Engineer: What surface of the target does this nanobody cover?

Analyst: A mostly helical face of a DUF2007 domain-containing protein from Gammaproteobacteria, where nonpolar side chains lie exposed among polar ones. Every structure and binding effect discussed here is a computational prediction, not a measurement.

Engineer: The target sequence is: MKPVYHPQNTIEAHLIRGMLAQQGIECVIQGEYLQGGLGELPMAGTLAVLVSENTFDSAREIIASYEQSLLA

The starting nanobody is: QVQLVEYGGGSVQAGGYLRLSCVASGSLSSFYFLGWYRQAPGKERELVASIDDSGEPLYADSVKGRFTISRDNAKNTVYLQMNSLKPEDTAVYYCAALSIGDFPKFYWGQGTQVTVSS

Backbone model:
Amino acid sequence: MKPVYHPQNTIEAHLIRGMLAQQGIECVIQGEYLQGGLGELPMAGTLAVLVSENTFDSAREIIASYEQSLLA
Amino acid sequence: QVQLVEYGGGSVQAGGYLRLSCVASGSLSSFYFLGWYRQAPGKERELVASIDDSGEPLYADSVKGRFTISRDNAKNTVYLQMNSLKPEDTAVYYCAALSIGDFPKFYWGQGTQVTVSS
């Protein structure tokens, strides 16, 4: 599992998951349930979307398109 | 080509309310995701509310309980009801949509200014 995107908040994490799922790419959102050492509250920069190494390049291509749209 | 146009921005005192509208030139059923982003000066654009094709809303923690997103497919319109407004809600608010299909494509409105004075 490799990190492909670091969302600002959980709502953006779920957007990324939905976008990848539309293309048949499964992912895991890290930081929603694994932040026990930080009091179990999500913090900016602690969330990550992880994909398998087999799907990393495909996932990055989709996410790069989204990142480019944010800069417009 | 799809266009999104935001309405309803303006200036209001803290504790006030505003309702934003986002009107699409095409059918809302063509979009998997509909949402509102905001961008304050010197900050990155952030997603604050979304609604999916099943009608399930999601909210950023900073706006939960104060903002309500909804959609009206018959009018091709997405709404953001903003209550209990705070000065930190001051930003340009953008409507965004993600198309359904083999290639995900994002559409953005030009934004509407919301200013909340203390």
């Amino acid at each position: 599992m490799k990190p492909v995107y670091h969302p600002q908040n959980t709502i953006e994490a779920h957007l990324i998951r939905g976008m990848l799922a539309q293309q048949g790419i499964e992912c895991v959102i890290q930081g929603e349930y694994l932040q026990g050492g930080l009091g179990e509250l999500p913090m900016a920069g602690t969330l990550a979307v992880l994909v398998s190494e087999n799907t990393f390049d495909s996932a990055r291509e989709i996410i790069a398109s989204y990142e480019q749209s944010l800069l417009a | 080509q799809v266009q999104l146009v935001e309405y309803g921005g303006g200036s209001v005192q803290a504790g006030g309310y505003l309702r934003l509208s986002c009107v699409a030139s095409g059918s809302l059923s063509s979009f998997y995701f509909l949402g509102w982003y905001r961008q304050a000066p010197g900050k990155e654009r952030e997603l604050v509310a979304s609604i999916d094709d099943s009608g399930e809303p999601l909210y950023a923690d900073s706006v939960k309980g104060r903002f309500t997103i909804s959609r009206d497919n018959a009018k091709n319109t997405v709404y953001l009801q903003m209550n209990s407004l705070k000065p930190e809600d001051t930003a340009v608010y953008y409507c965004a949509a993600l198309s359904i299909g083999d290639f995900p494509k994002f559409y953005w409105g030009q934004g509407t200014q919301v200013t909340v004075s203390s």

Numbering runs sequentially along each chain, with no antibody scheme. How do the two fit together?

Analyst: From CDR1, the binder's Tyr32 rests on the target's Gly18 and Gln22, and its Phe33 on Leu15. CDR2 reaches the target's Ile11 through Leu58. In CDR3, Leu98, Pro104 and Phe106 gather around the target's Met19. The framework also takes part, with Glu44 and Leu47 near the target's N-terminus, and Tyr37 and Trp108 on its C-terminal helix.

Engineer: Call the best design at any point the parent. What does F33I, in CDR1, do?

Analyst: It is expected to hurt. The parent's Phe33 lies against the target's Leu15, and with isoleucine the model finds no reliable placement for the binder. Isoleucine is also nonpolar, but smaller and branched near the backbone, so it may not replace the ring's broad surface.

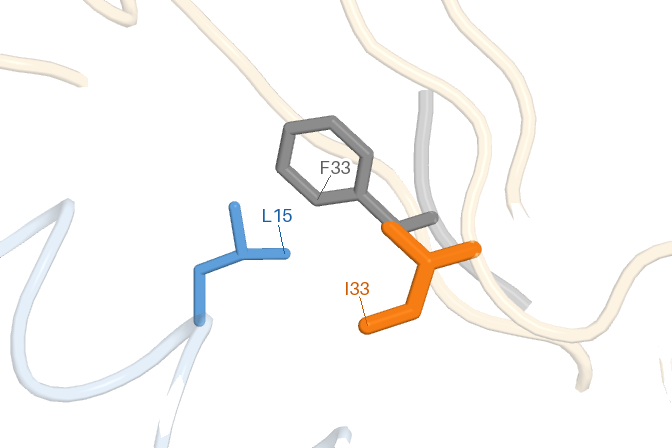
F33I beside the target's Leu15, with the old side chain in gray, the new one in orange and target residues in blue. Dashes in these pictures mark polar contacts in a single prediction; the text follows the consensus of the predictions, so the two can differ.

Engineer: And the same substitution in CDR3, F106I?

Analyst: This mutant underperforms in silico. The binder's Phe106 spans the target's Leu15, Met19 and Tyr66, whereas the isoleucine version has no dependable pose. A shorter side chain probably cannot bridge those residues, which sit on separate helices.

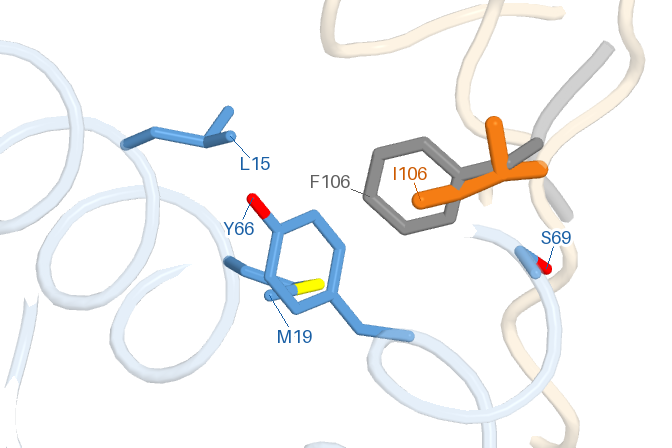
F106I with the target's Leu15, Met19, Tyr66 and Ser69.

Engineer: How does F33D fare?

Analyst: By the model, it is far less likely to bind, and the complex becomes uncertain. Aspartate puts a charge where the binder's ring covered the target's Leu15. Shielding a carboxylate from water is costly, and leucine offers no hydrogen bond in return, which could explain the size of the loss.

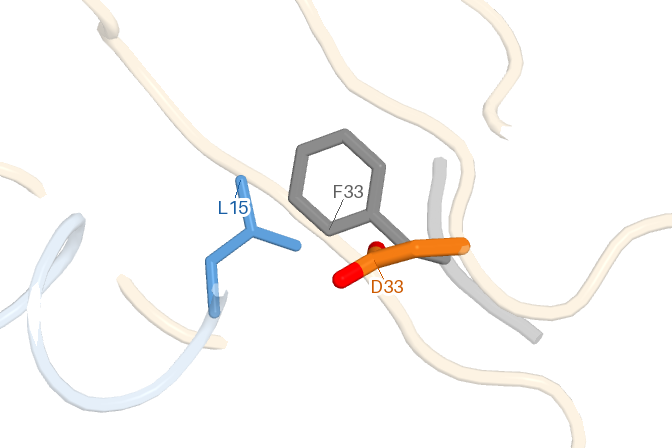
F33D next to the target's Leu15.

Engineer: What about a neutral polar residue, with F106N?

Analyst: That change is expected to hurt badly. The phenylalanine that covered the target's Leu15, Met19 and Tyr66 is gone, and no clear binding arrangement emerges. A small amide presumably leaves that patch uncovered while its own polar groups lack partners.

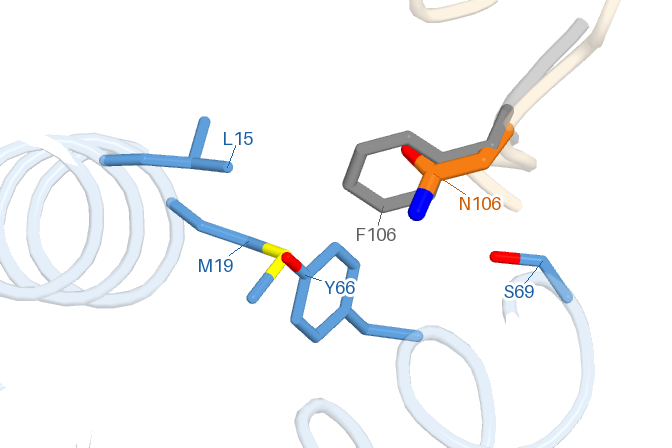
F106N laid onto the parent's pose, with the target's Leu15, Met19, Tyr66 and Ser69.

Engineer: F33Y keeps the ring and adds a hydroxyl. What happens?

Analyst: It underperforms the parent in silico. The model no longer places the binder with confidence, so I cannot say whether the ring still meets the target's Leu15. The hydroxyl may point somewhere with no room or no partner for it. Being aromatic is apparently not enough here.

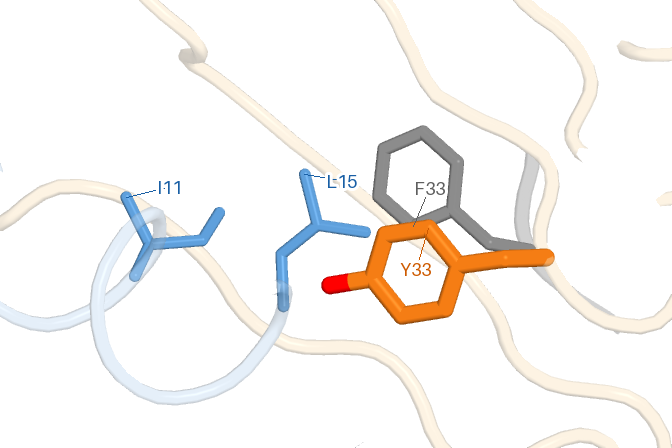
F33Y with the target's Ile11 and Leu15.

Engineer: What about its neighbor, with Y32L?

Analyst: The prediction is essentially unchanged, so the parent stays. Leucine keeps the tyrosine's contact with the target's Gln22 but loses Gly18, and the binder's Phe106 slips off the target's Met19. Those losses carry no evident cost, which suggests that position 32 does not need a ring.

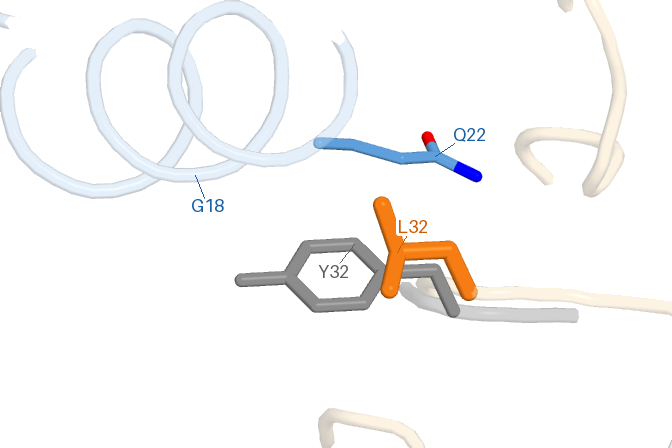
Y32L beside the target's Gly18 and Gln22.

Engineer: What does proline do in CDR1, as F33P?

Analyst: The mutant underperforms by a wide margin in silico, with no trustworthy pose. Proline offers little of the surface that phenylalanine laid on the target's Leu15. It also restricts the backbone and removes an amide hydrogen, so it may distort the loop.

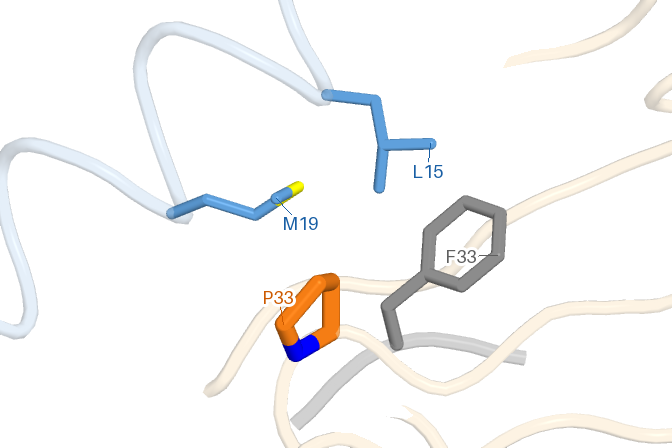
F33P with the target's Leu15 and Met19.

Engineer: And F106E, in CDR3?

Analyst: It is much less likely to bind, by the model, which cannot settle on a complex. Glutamate is longer than asparagine, but it would bring a charge to the largely nonpolar patch formed by the target's Leu15, Met19 and Tyr66. Phenylalanine likely suits that patch in both shape and chemistry.

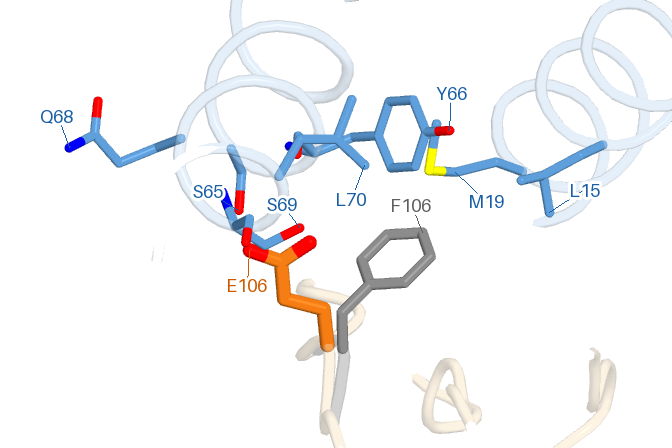
F106E laid onto the parent's pose, with nearby target residues including Leu15, Met19, Tyr66 and Ser69.

Engineer: Does P57T, in CDR2, make a difference?

Analyst: It comes out about level in silico and is not kept. Neither proline nor threonine holds a steady contact with the target. Threonine allows the backbone more freedom, but that seems to matter little here.

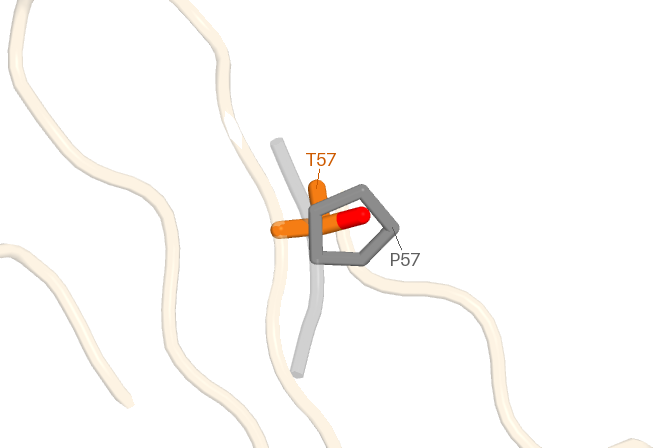
P57T, with no target residue close enough to be drawn.

Engineer: How about a smaller, more polar ring, with Y32H?

Analyst: It is expected neither to help nor to hurt, and the parent remains. Like leucine, histidine stays against the target's Gln22 and gives up Gly18. This spot appears to accept polar and nonpolar side chains alike.

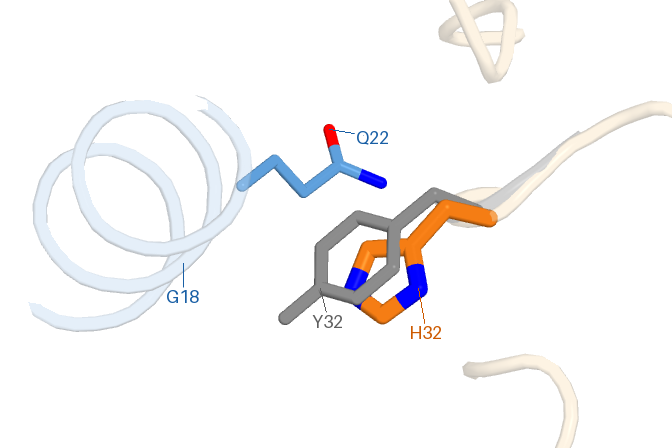
Y32H near the target's Gly18 and Gln22.

Engineer: What is predicted for L98D, in CDR3?

Analyst: It is expected to hurt severely. The binder's Leu98 nestles against the target's Met19, and with aspartate the pose is in doubt. The two side chains branch similarly, so the likely problem is a charge beside methionine, at the same patch that the binder's Phe106 covers.

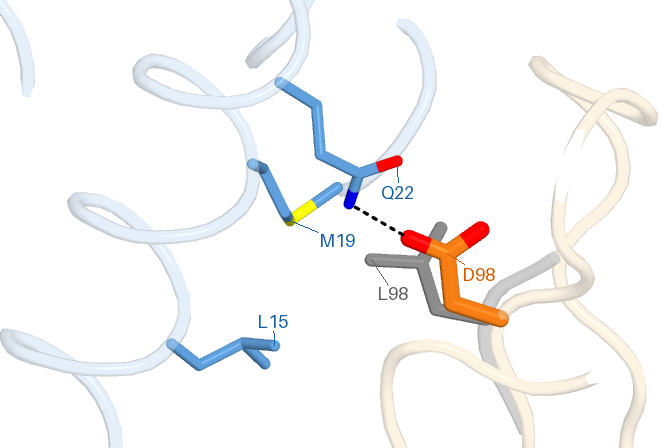
L98D with the target's Leu15, Met19 and Gln22.

Engineer: And a positive charge in CDR1, with Y32R?

Analyst: By the model, it is about as likely to bind as the parent, so it is not carried forward. Arginine still leans on the target's Gln22 and trades packing on Gly18 for a hydrogen bond to that residue's backbone. The binder's Ser99 also gains a backbone hydrogen bond to the target's Gln22. Such bonds may only repay the cost of displacing water.

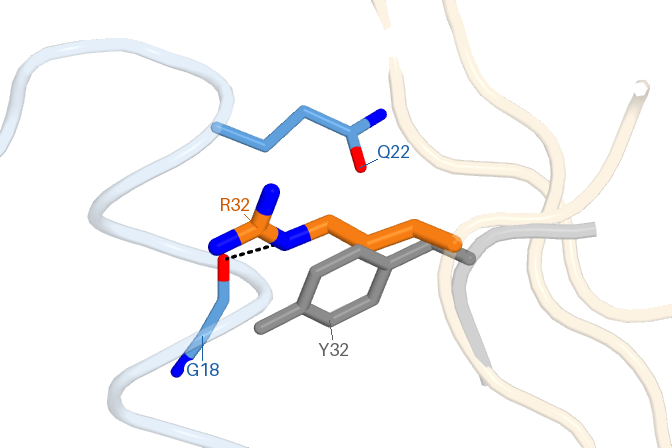
Y32R with the target's Gly18 and Gln22.

Engineer: What does L58D do in CDR2?

Analyst: It is expected to help, and this mutant becomes the parent. Aspartate preserves the leucine's packing on the target's Ile11 and adds a hydrogen bond to the target's His14. The same substitution was damaging in the prediction at position 98, but here the carboxylate has a polar partner, which plausibly makes the difference.

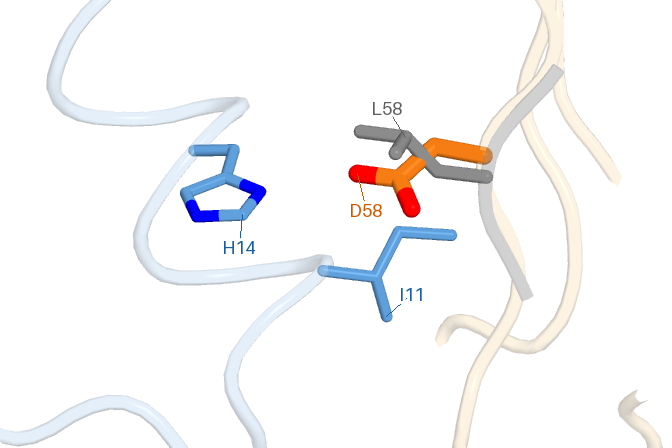
L58D with the target's Ile11 and His14.

Engineer: With Asp58 in place, how does F106Y compare?

Analyst: It is less likely to bind, by the model, so phenylalanine stays. In this parent the ring touches the target's Met19 and Tyr66, and tyrosine keeps both while also reaching Ser69. The contacts do not explain the decline, though the hydroxyl shows no hydrogen bond to the target to offset any burial.

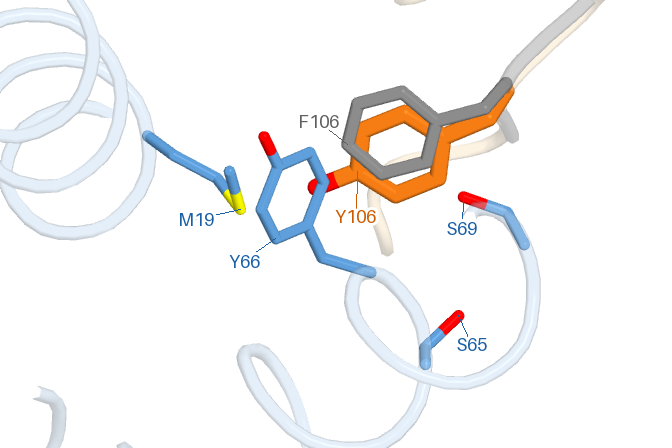
F106Y among the target's Met19, Ser65, Tyr66 and Ser69.

Engineer: What about a larger ring system, F33W?

Analyst: This mutant outperforms the parent in silico and replaces it, carrying Trp33 with Asp58. Tryptophan lies on the target's Leu15 just as phenylalanine did, with no new partner. It may cover that leucine more fully. Taken with the other changes here, that suggests a preference for a broad aromatic face without tyrosine's hydroxyl.

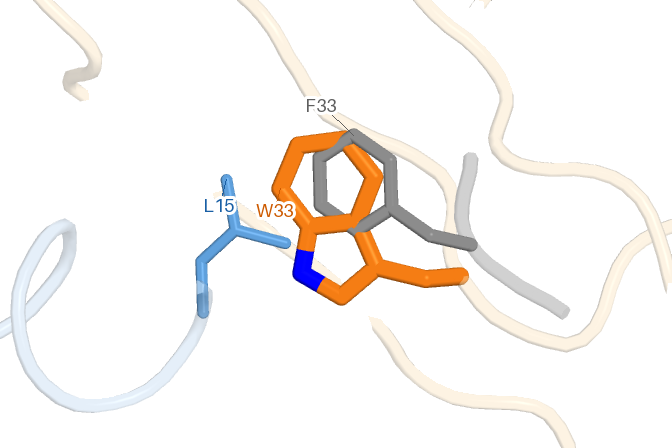
F33W beside the target's Leu15.

Engineer: Does I100V, in CDR3, matter?

Analyst: It makes no real difference in silico, and isoleucine is retained. Neither side chain touches the target consistently in this comparison. The binder's Tyr37 loses its packing on the target's Tyr66, with no apparent penalty.

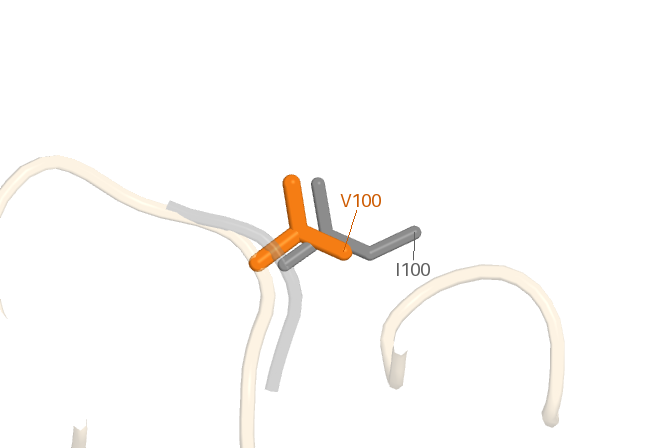
I100V, with no target residue near enough to show.

Engineer: And G101K, next along that loop?

Analyst: It is more likely to bind, by the model, and joins the parent. Glycine only grazes the target's Gln23, and lysine has no lasting target contact, so the contacts do not account for the gain. Lysine might restrict the loop's shape or act through long-range charge effects, but both ideas are conjecture.

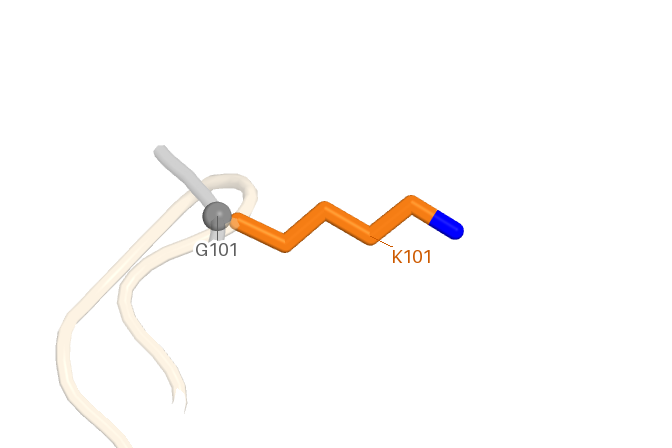
G101K, with no target residue within drawing distance.

Engineer: What happens if this parent gets its original CDR2 residue back, with D58L?

Analyst: The reversal is expected to hurt, so aspartate stays. Leucine still meets the target's Ile11, but the hydrogen bond to His14 disappears. That supports the inference that this bond contributes, even with the binder's Trp33 and Lys101 present.

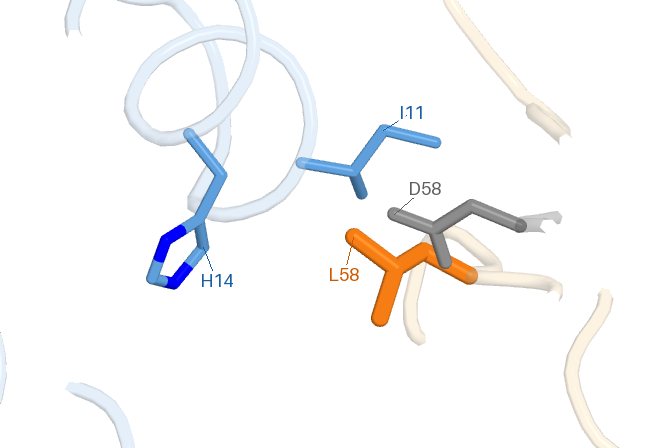
D58L with the target's Ile11 and His14.

Engineer: Which design is best overall?

Analyst: The one carrying F33W/L58D/G101K. It far outperforms the starting nanobody in silico, and its interface is predicted with confidence.

Its sequence is: QVQLVEYGGGSVQAGGYLRLSCVASGSLSSFYWLGWYRQAPGKERELVASIDDSGEPDYADSVKGRFTISRDNAKNTVYLQMNSLKPEDTAVYYCAALSIKDFPKFYWGQGTQVTVSS

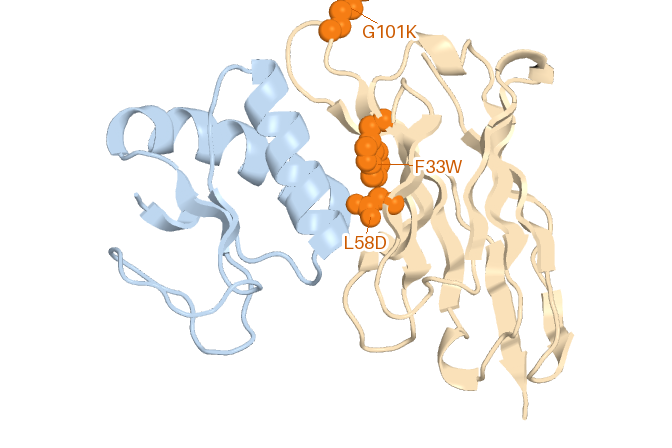
The whole final complex, with the target in pale blue, the binder in pale orange and side chains that differ from the start as orange spheres.

Engineer: So what does this target want from a binder?

Analyst: The predictions favor nonpolar cover for the target's Leu15, Met19 and Tyr66. In the binder, that means tryptophan at 33, leucine at 98 and phenylalanine at 106. Beside that patch, they favor aspartate at 58, paired with the target's His14. Lysine at 101 is also preferred, for unclear reasons.

The final model draws further contacts from the binder's Phe103 and Pro104 in CDR3 and from framework residues Tyr37, Glu44, Arg45, Leu47 and Trp108, though no mutant tests them. Binder positions 32, 57 and 100 tolerate the changes tried, without gain.

Above all, the predictions argue against acidic residues at binder positions 33, 98 and 106, proline at 33 and asparagine at 106. Even isoleucine or tyrosine is disfavored at 33 and 106, where the exact shape and chemistry of the ring appear to matter.